Researcher: The target is large ribosomal subunit protein bL17, from Planctomycetota.

Target sequence: MRHRLRGRHLGRTSSHRHALMRNLTRALILTLDQEVAGAAKASGRIRTTLEKAKEVRPYVEKMVTTAVKAKRCSDEANKIACSHARGSDEYKTWRATEAGQIWLKAQANYIHRRRQLFDWLRSKQAVSLLIEKIAPRFEDRPGGYTRVVRIAKRRLADAARLAYLEFVEEPTRLAVESKS

Starting minibinder: MEVTVNLENFYKENGYIEIKIDDDNIVRIPLPKKDEVEFLENGDDDDINDILFDMISQALYGGESPDEDISDEDIKKIIKTVAKKIKEVLKKQ

The predicted pose of the binder on its target:
């Protein structure tokens, strides 16, 4: 048996798979808040098996894509928000204007995206970090927000290969370099 | 080796589980979230242990390659103890 806890069983139930995806994704995001118990010593990456890192990566990138959309909606709303108190007559009048209607749509879209993220992550803290700290780094990038980095050393006689799953800081230098 | 599990912070908003392996090896793992709690309460033991392995390993080694390892057998004992304690707390609604 090479798999630490399940031997050679690599398949997972839907319930187990969802719990695994959620746990690892949330852990990666929460590395940005070093006050979290059990936080990784390195911000922006976690360690797991190579198989799990590869499996979770598309889930993380889906979260980032949604968070970027949420951030755009929030930025749009903030640019045109009024200063009137909610419930005031001035606010109600402003809301009927073209600017107010655009604001309402941006707010509705933001709330929708934020709810999607919470439904996936089940942590308000992780959602906030994702939208506020991670999404701005990737607003102009269509994908490739993470990478999997293999670790040469195997641990605890476990035959499973280890890897980091991490957010990229900038475009990979090789990817940005001209091939001419 | 004798493993103790401290669940004092289990129900706090940003709760954690504290695991004392020995005087020099104390780890904290973040409290499982609602869907993980339901899975931990009702799931197959092998599936629960797979998730706990990642949580405990992250707390032990957190983004670094380990130079010295707790044995596979000791890790299995820690996971089993933690899983048992979590199930006991969850059953005492």
């Amino acid at each position: 048996m090479r798999h630490r806890l399940r031997g050679r069983h690599l398949g997972r139930t839907s319930s187990h798979r969802h719990a695994l995806m959620r746990n690892l994704t949330r852990a990666l995001i929460l590395t940005l808040d070093q006050e979290v118990a059990g936080a990784a010593k390195a911000s922006g990456r976690i360690r797991t098996t190579l198989e799990k890192a590869k499996e979770v990566r598309p889930y993380v990138e889906k979260m980032v894509t949604t968070a970027v959309k949420a951030k755009r909606c929030s930025d749009e709303a903030n640019k045109i928000a009024c200063s009137h108190a909610r419930g005031s007559d001035e606010y109600k009048t402003w809301r009927a204007t073209e600017a107010g209607q655009i604001w309402l749509k941006a707010q509705a879209n933001y709330i929708h995206r934020r709810r999607q993220l919470f439904d996936w992550l089940r942590s308000k803290q992780a959602v906030s970090l994702l939208i506020e700290k991670i999404a701005p780094r990737f607003e102009d990038r269509p994908g490739g927000y993470t990478r999997v980095v293999r670790i040469a050393k195997r641990r605890l006689a476990d035959a499973a290969r280890l890897a980091y799953l991490e957010f990229v800081e900038e475009p990979t230098r090789l990817a940005v370099e001209s091939k001419s | 080796m004798e493993v103790t599990v401290n669940l004092e912070n289990f129900y706090k908003e940003n709760g954690y589980i504290e695991i004392k392996i020995d005087d020099d090896n104390i780890v904290r793992i973040p409290l499982p979230k609602k869907d993980e709690v339901e899975f931990l309460e009702n799931g197959d033991d092998d599936d629960i242990n797979d998730i706990l392995f990642d949580m405990i390993s992250q707390a032990l080694y957190g983004g670094e390659s380990p130079d010295e390892d707790i044995s596979d057998e000791d890790i299995k004992k820690i996971i089993k103890t933690v899983a048992k304690k979590i199930k006991e707390v969850l059953k005492k609604q």

Modeller: Every structure and binding outcome here is a computed prediction, not an experimental measurement.

Researcher: Is the variant with D35Y, Q58N and S65D expected to keep, gain or lose binding?

Modeller: Likely to lose binding. In the starting binder, Gln58 on helix 2 rests against target Ile46 and hydrogen-bonds to the backbone of target Arg47. Asp35 on binder helix 1 and Ser65 in a binder loop only graze the target. The variant has no reliable placement, so contacts cannot explain the loss. The start remains the incumbent, the best design so far.

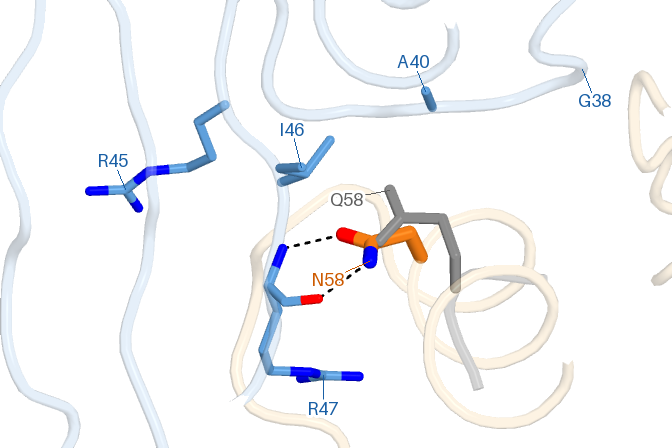
Q58N near target Ile46 and Arg47, with the old side chain gray, the new one orange and target residues blue. Each close-up shows one of several predicted models, with close polar atoms joined by dashes; the text follows the consensus of the predictions, so the two can differ.

Researcher: What are M55A and S65I likely to do to binding?

Modeller: Likely diminish it. Binder Met55, on helix 2, brushes target Asn23, while binder Ser65 skims target Arg47 and Tyr164. Alanine removes hydrophobic bulk and isoleucine makes a polar loop position greasy, but the new complex is too uncertain to show which matters.

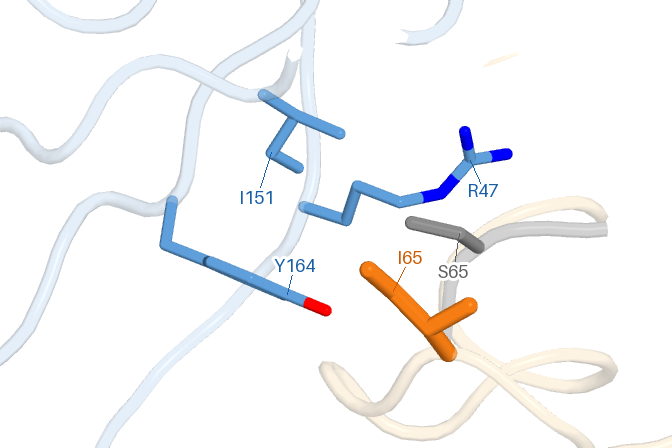
S65I with target Arg47, Ile151 and Tyr164.

Researcher: Do D50G, F53W and Y61W make this a weaker binder?

Modeller: Yes, far weaker in the prediction. All three sit on binder helix 2. There, Asp50 forms salt bridges with target Arg12 and Lys52 and a hydrogen bond to target His16, Phe53 just reaches target Lys52, and Tyr61 lies against target Arg47 and Arg155. No dependable pose emerges afterwards. Losing the acid to a helix-weakening glycine may be costly, though the bulky tryptophans could contribute.

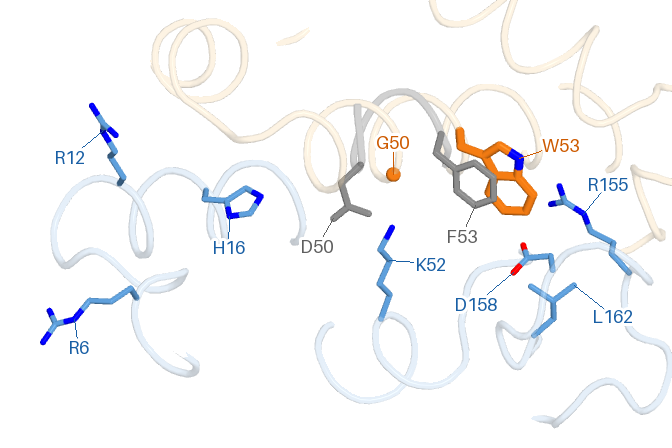
F53W and D50G with target Arg12, His16, Lys52 and Arg155.

Researcher: Tighter or looser binding after D35E, E64M and K76R?

Modeller: Much looser, as modelled. In a binder loop, Glu64 leans on target Lys41 and uses its backbone to hydrogen-bond to target Arg47. Binder Asp35 grazes target Arg122, and Lys76 on binder helix 3 has no lasting contact. Removing an acid beside basic residues could hurt, but the variant's placement is unresolved.

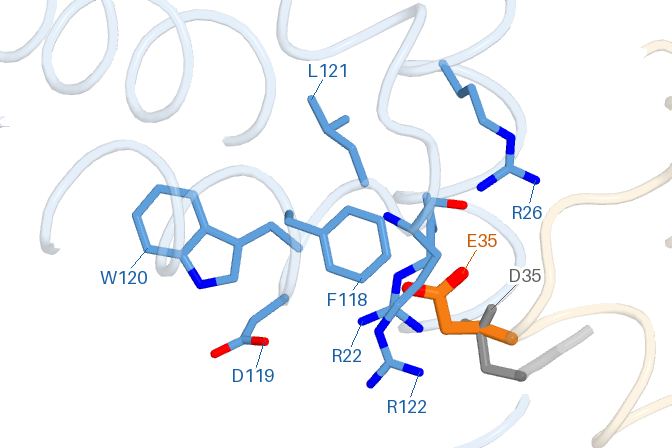
D35E, laid onto the earlier design's pose, near target Arg22, Phe118 and Arg122.

Researcher: Do V27K, D44N and Q58N leave binding intact?

Modeller: Yes, and they are predicted to improve it. Binder Asn58 retains glutamine's contacts and also nestles against target Arg47. On binder strand 3, Lys27 just reaches target Gly38, where valine had no steady contact, and loop position 44 stays unengaged. The pose shifts, bringing binder Ile51, Phe53 and Asp54 against target Leu20, Arg155 and Thr48, respectively, though Asp54 no longer lies against target Lys52. The shorter amide may let helix 2 settle closer, but Q58N also appears in the first, weaker variant, so context seems to matter. All three changes enter the new incumbent.

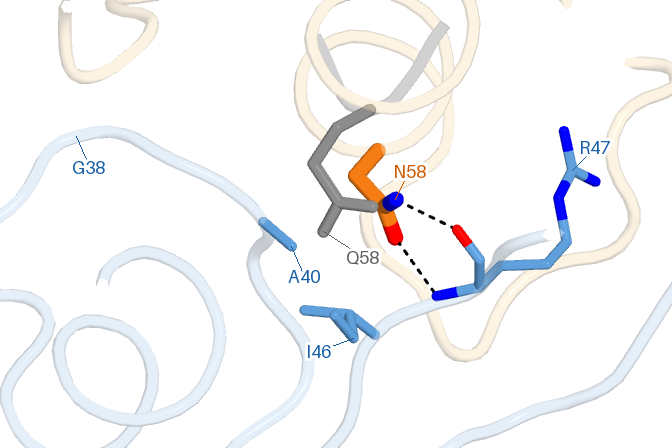
Q58N with target Gly38, Ile46 and Arg47.

Researcher: Should E13D, N44R and D54P keep, gain or lose binding?

Modeller: They are expected to lose a great deal. Asp54 on binder helix 2 hydrogen-bonds to target Thr48 and pairs with target Lys52 and Arg155. In the binder's loops, Glu13 has only glancing contacts and Asn44 no steady ones. Proline removes the charge and tends to break helices, making it the main suspect, although the variant cannot be placed reliably.

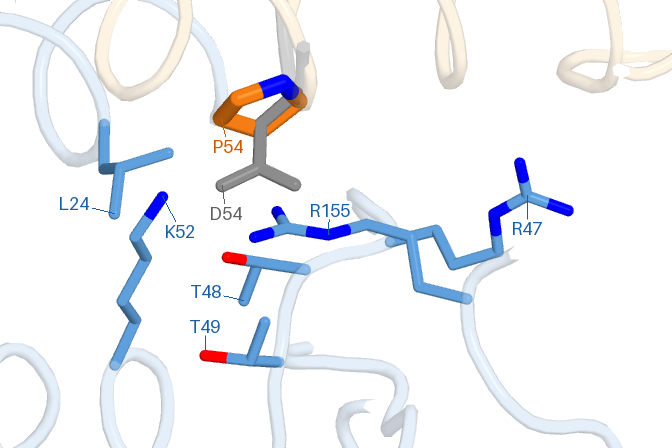
D54P, laid onto the earlier design's pose, with target Thr48, Lys52 and Arg155.

Researcher: What is the likely effect of D47Y and G62L?

Modeller: Reduced predicted binding. Asp47 on binder helix 2 sits against target His16, and Gly62 in a binder loop shares a backbone hydrogen bond with target Ala42. The new pose is uncertain. Tyrosine may fit poorly, or the loop may need glycine's flexibility.

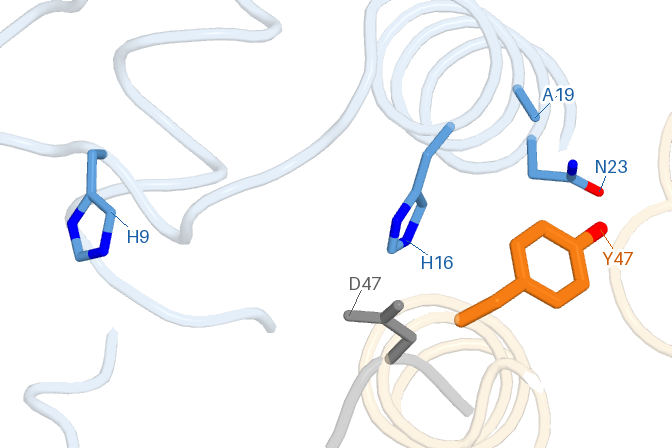
D47Y with target His9, His16 and Ala19.

Researcher: Is the binder weaker with P32T and D67W?

Modeller: Yes, it is computed to be much weaker. Both are binder loop positions: Pro32 touches target Asn23, whereas Asp67 has no stable partner. Proline's rigidity may help position helix 1, but with no trustworthy pose, the added tryptophan cannot be cleared.

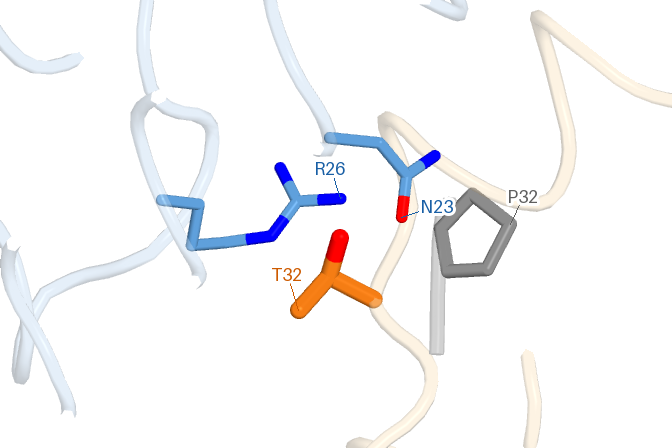
P32T, laid onto the earlier design's pose, with target Asn23 and Arg26.

Researcher: Tighter or looser after K33W, D35Y and S65D?

Modeller: Tighter, by prediction. On binder helix 1, position 35 trades a salt bridge with target Arg122 for tyrosine packing against both Arg122 and Phe118. Binder Trp33 loses lysine's contacts with that arginine, and binder Asp65 loses serine's faint touch on target Tyr164. Elsewhere, binder Ile51 gains contact with target Asn23, while binder Asp72 leaves target Leu156. An aromatic ring plausibly suits the flat faces of phenylalanine and arginine. This becomes the incumbent, and it contains every change from the first, weaker variant, so their effect apparently depends on the accompanying changes.

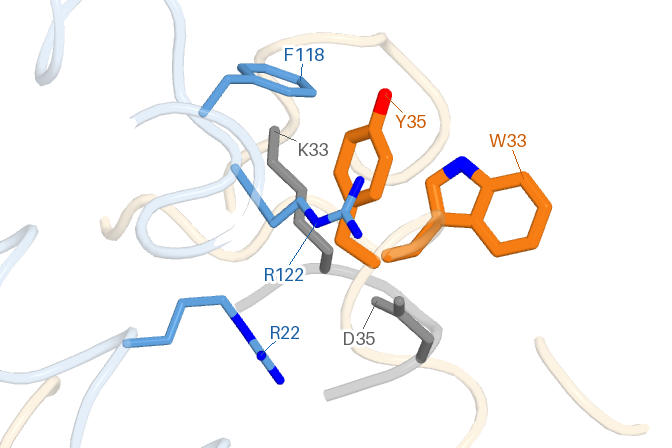
D35Y and K33W with target Arg22, Phe118 and Arg122.

Researcher: Does binding stay intact with E13K and N58K?

Modeller: No, predicted binding is badly impaired. Binder Glu13 now forms a salt bridge with target Lys124, and binder Asn58 fits against target Ile46 and Arg47. Both lysines would bring positive charge toward basic residues. Repulsion is a reasonable guess, as no clear pose remains.

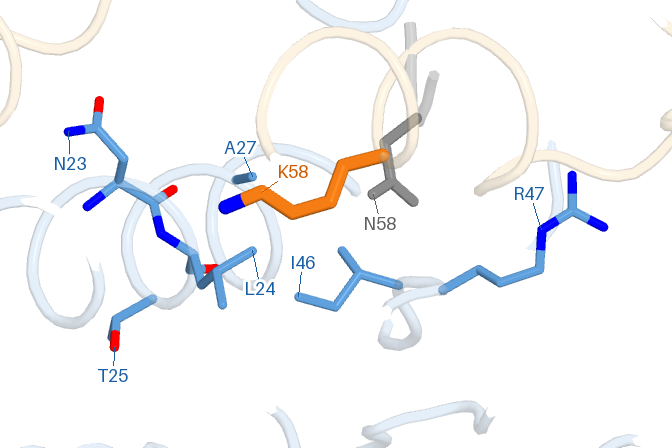
N58K, laid onto the earlier design's pose, with target Leu24, Ile46 and Arg47.

Researcher: Are P32S, D50T and D69Q expected to keep, gain or lose binding?

Modeller: Likely to lose it heavily. Binder Pro32 rests on target Arg26, binder Asp50 engages target His16 and Lys52, and Asp69 in a binder loop has no steady contact. Threonine cannot preserve the salt bridge to that lysine, and serine loosens the backbone. Either might explain the result, but the complex is poorly defined.

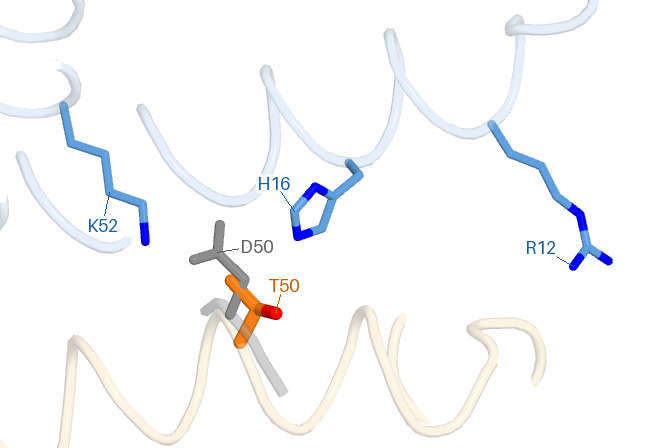
D50T with target Arg12, His16 and Lys52.

Researcher: What are E36G, I48K and N58K likely to do?

Modeller: Likely diminish binding sharply. Glu36 on binder helix 1 bridges target Arg22 and Arg26 and hydrogen-bonds to target Asn23, while Ile48 on binder helix 2 makes no steady contact. The variant removes that acid and adds lysines, one again replacing binder Asn58 beside target Arg47. It finds no convincing pose, perhaps because its charge suits this basic surface less well.

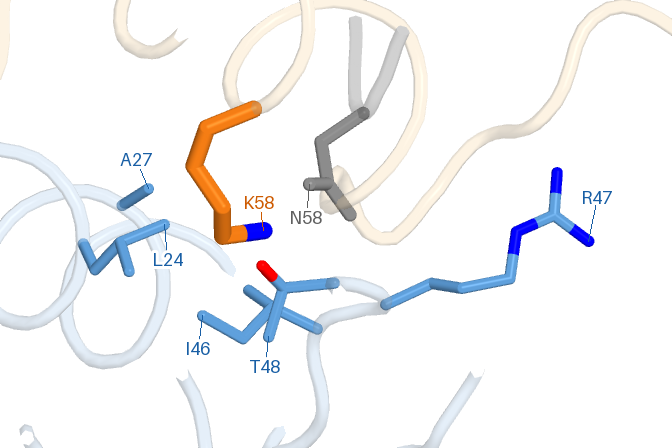
N58K, laid onto the earlier design's pose, near target Ile46, Arg47 and Thr48.

Researcher: Do N14D and A83K weaken the binder?

Modeller: No, it is predicted to be far stronger. In a binder loop, Asn14 only skims target Lys124. Asp14 instead settles against target Ser123, Lys124 and Gln125, hydrogen-bonding to the serine and to the backbone of the other two. A carboxylate is a good acceptor for hydroxyl and backbone NH groups, which may explain the gain. Lys83 on binder helix 3, like the alanine before it, has no steady contact, but neither change is tested alone. Binder Met55, Gly63 and Glu64 also gain contacts with target Ala27, Arg45 and Lys41, respectively, while binder Glu13 loses its salt bridge. This is the new incumbent.

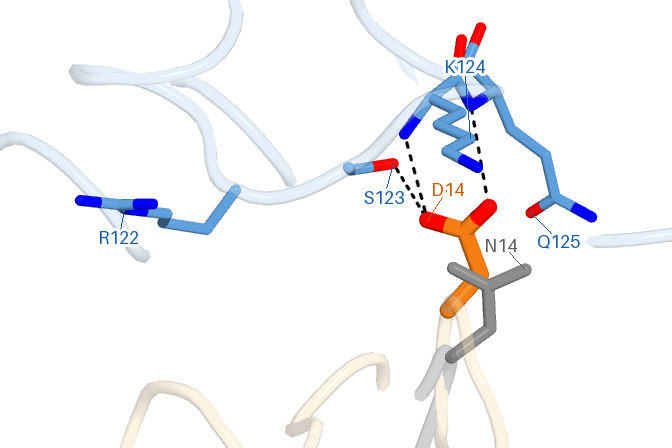
N14D with target Ser123, Lys124 and Gln125.

Researcher: Tighter or looser with P32S and Y35D?

Modeller: Far looser, as computed. Binder Ser32 loses proline's contact with target Arg26, and binder Asp35 still meets target Arg122 but gives up Phe118. Binder Met55 also parts from target Ala27. Losing both rings probably thins the packing around helix 1, though their shares cannot be separated.

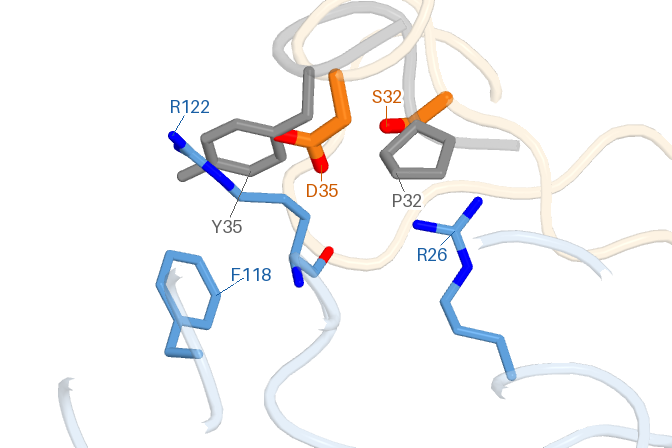
Y35D and P32S with target Arg26, Phe118 and Arg122.

Researcher: Do D14T, E36N and D47N leave binding intact?

Modeller: No, they severely impair modelled binding. Binder Thr14 loses aspartate's hydrogen bonds and merely brushes target Gln125. Binder Asn36 still bonds to target Asn23 but lacks the salt bridges to Arg22 and Arg26. Likewise, binder Asn47 keeps target His16 but loses Arg2. The amides preserve hydrogen bonds, which suggests that the cost lies in lost charge, the released loop, or both.

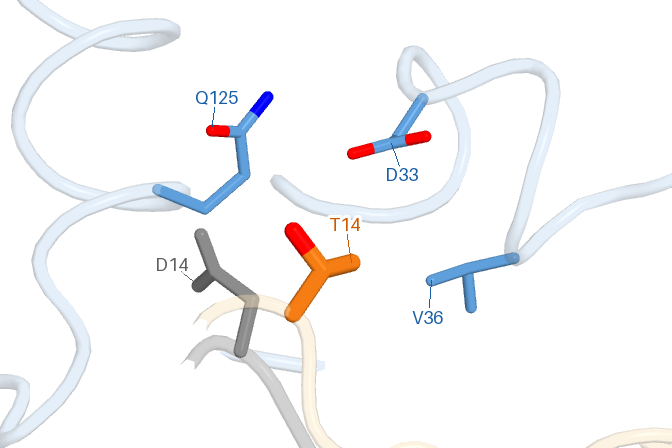
D14T, with the old binder laid onto the new pose, near target Asp33, Val36 and Gln125.

Researcher: Would P32E, Y35D and M55A keep, gain or lose binding?

Modeller: A large loss is expected. Binder Glu32 only grazes target Arg26 and Arg122, and binder Ala55 loses methionine's reach to target Asn23 and Ala27. Binder Asp35 touches target Arg22 and forms a salt bridge with Arg122, but again abandons Phe118. The new charge pair apparently cannot repay the lost packing.

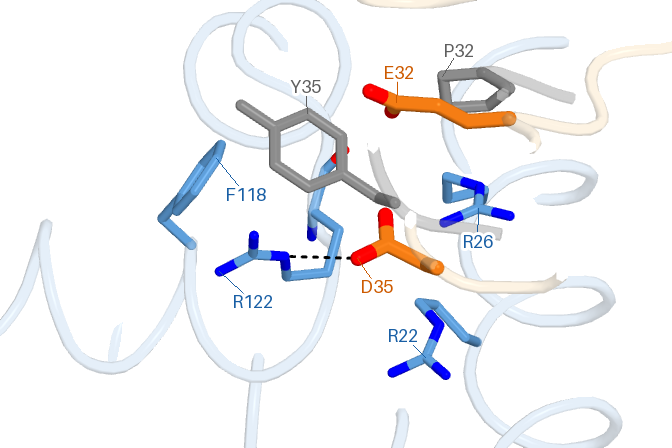
Y35D and P32E with target Arg22, Arg26, Phe118 and Arg122.

Researcher: What are P30F, Y35D and D65I likely to do to binding?

Modeller: Likely diminish it greatly. On binder strand 3, Phe30 keeps proline's contact with target Leu30 and adds Arg26. Binder Asp35 leaves target Phe118 and Arg122 to pair with Arg22, and binder Ile65 loses the salt bridge that aspartate makes with target Lys153 in the incumbent. The pose shifts, and binder Asp14 loses its hydrogen bonds to target Ser123 and Gln125, so part of the damage may be indirect.

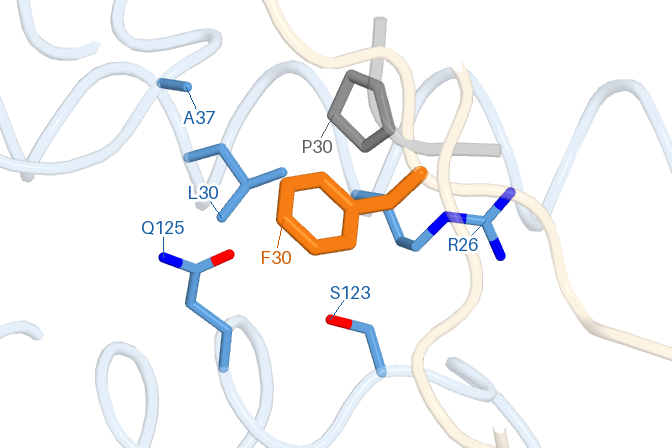
P30F with target Arg26, Leu30, Ser123 and Gln125.

Researcher: Which design is best overall?

Modeller: The incumbent carrying N14D, V27K, K33W, D35Y, D44N, Q58N, S65D and A83K. It is predicted to bind far better than the start, with a confidently modelled interface.

Final sequence: MEVTVNLENFYKEDGYIEIKIDDDNIKRIPLPWKYEVEFLENGNDDDINDILFDMISNALYGGEDPDEDISDEDIKKIIKTVKKKIKEVLKKQ

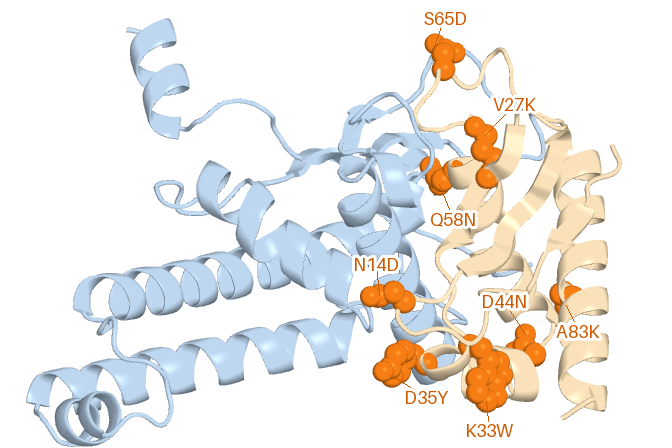
The final complex, with the target pale blue, the binder pale orange and side chains that differ from the start as orange spheres.

Researcher: What does this target want from a binder?

Modeller: The predictions favor acids facing its basic surface, supported by close packing. On binder helix 2, that means aspartates at 47, 50 and 54 for target Arg2, His16, Thr48 and Lys52, hydrophobic Ile51 and Met55 along the target helix between His16 and Ala27, and a small amide at 58 beside target Ile46 and Arg47.

Around binder helix 1, they favor Glu36 for target Arg22 and Arg26, rigid Pro32, and aromatic Tyr35 against target Phe118 and Arg122. In the binder's loops, Asp14 suits target Ser123 through Gln125, while acids at 64, 65 and 69 meet target Lys41, Lys153 and Arg47.

They disfavor neutralizing the binder's interface acids, lysine at 58, proline or glycine at its helical contacts, shrinking Met55, replacing Pro32, and returning Tyr35 to aspartate. Every variant combines changes, so each preference for a single position remains an inference.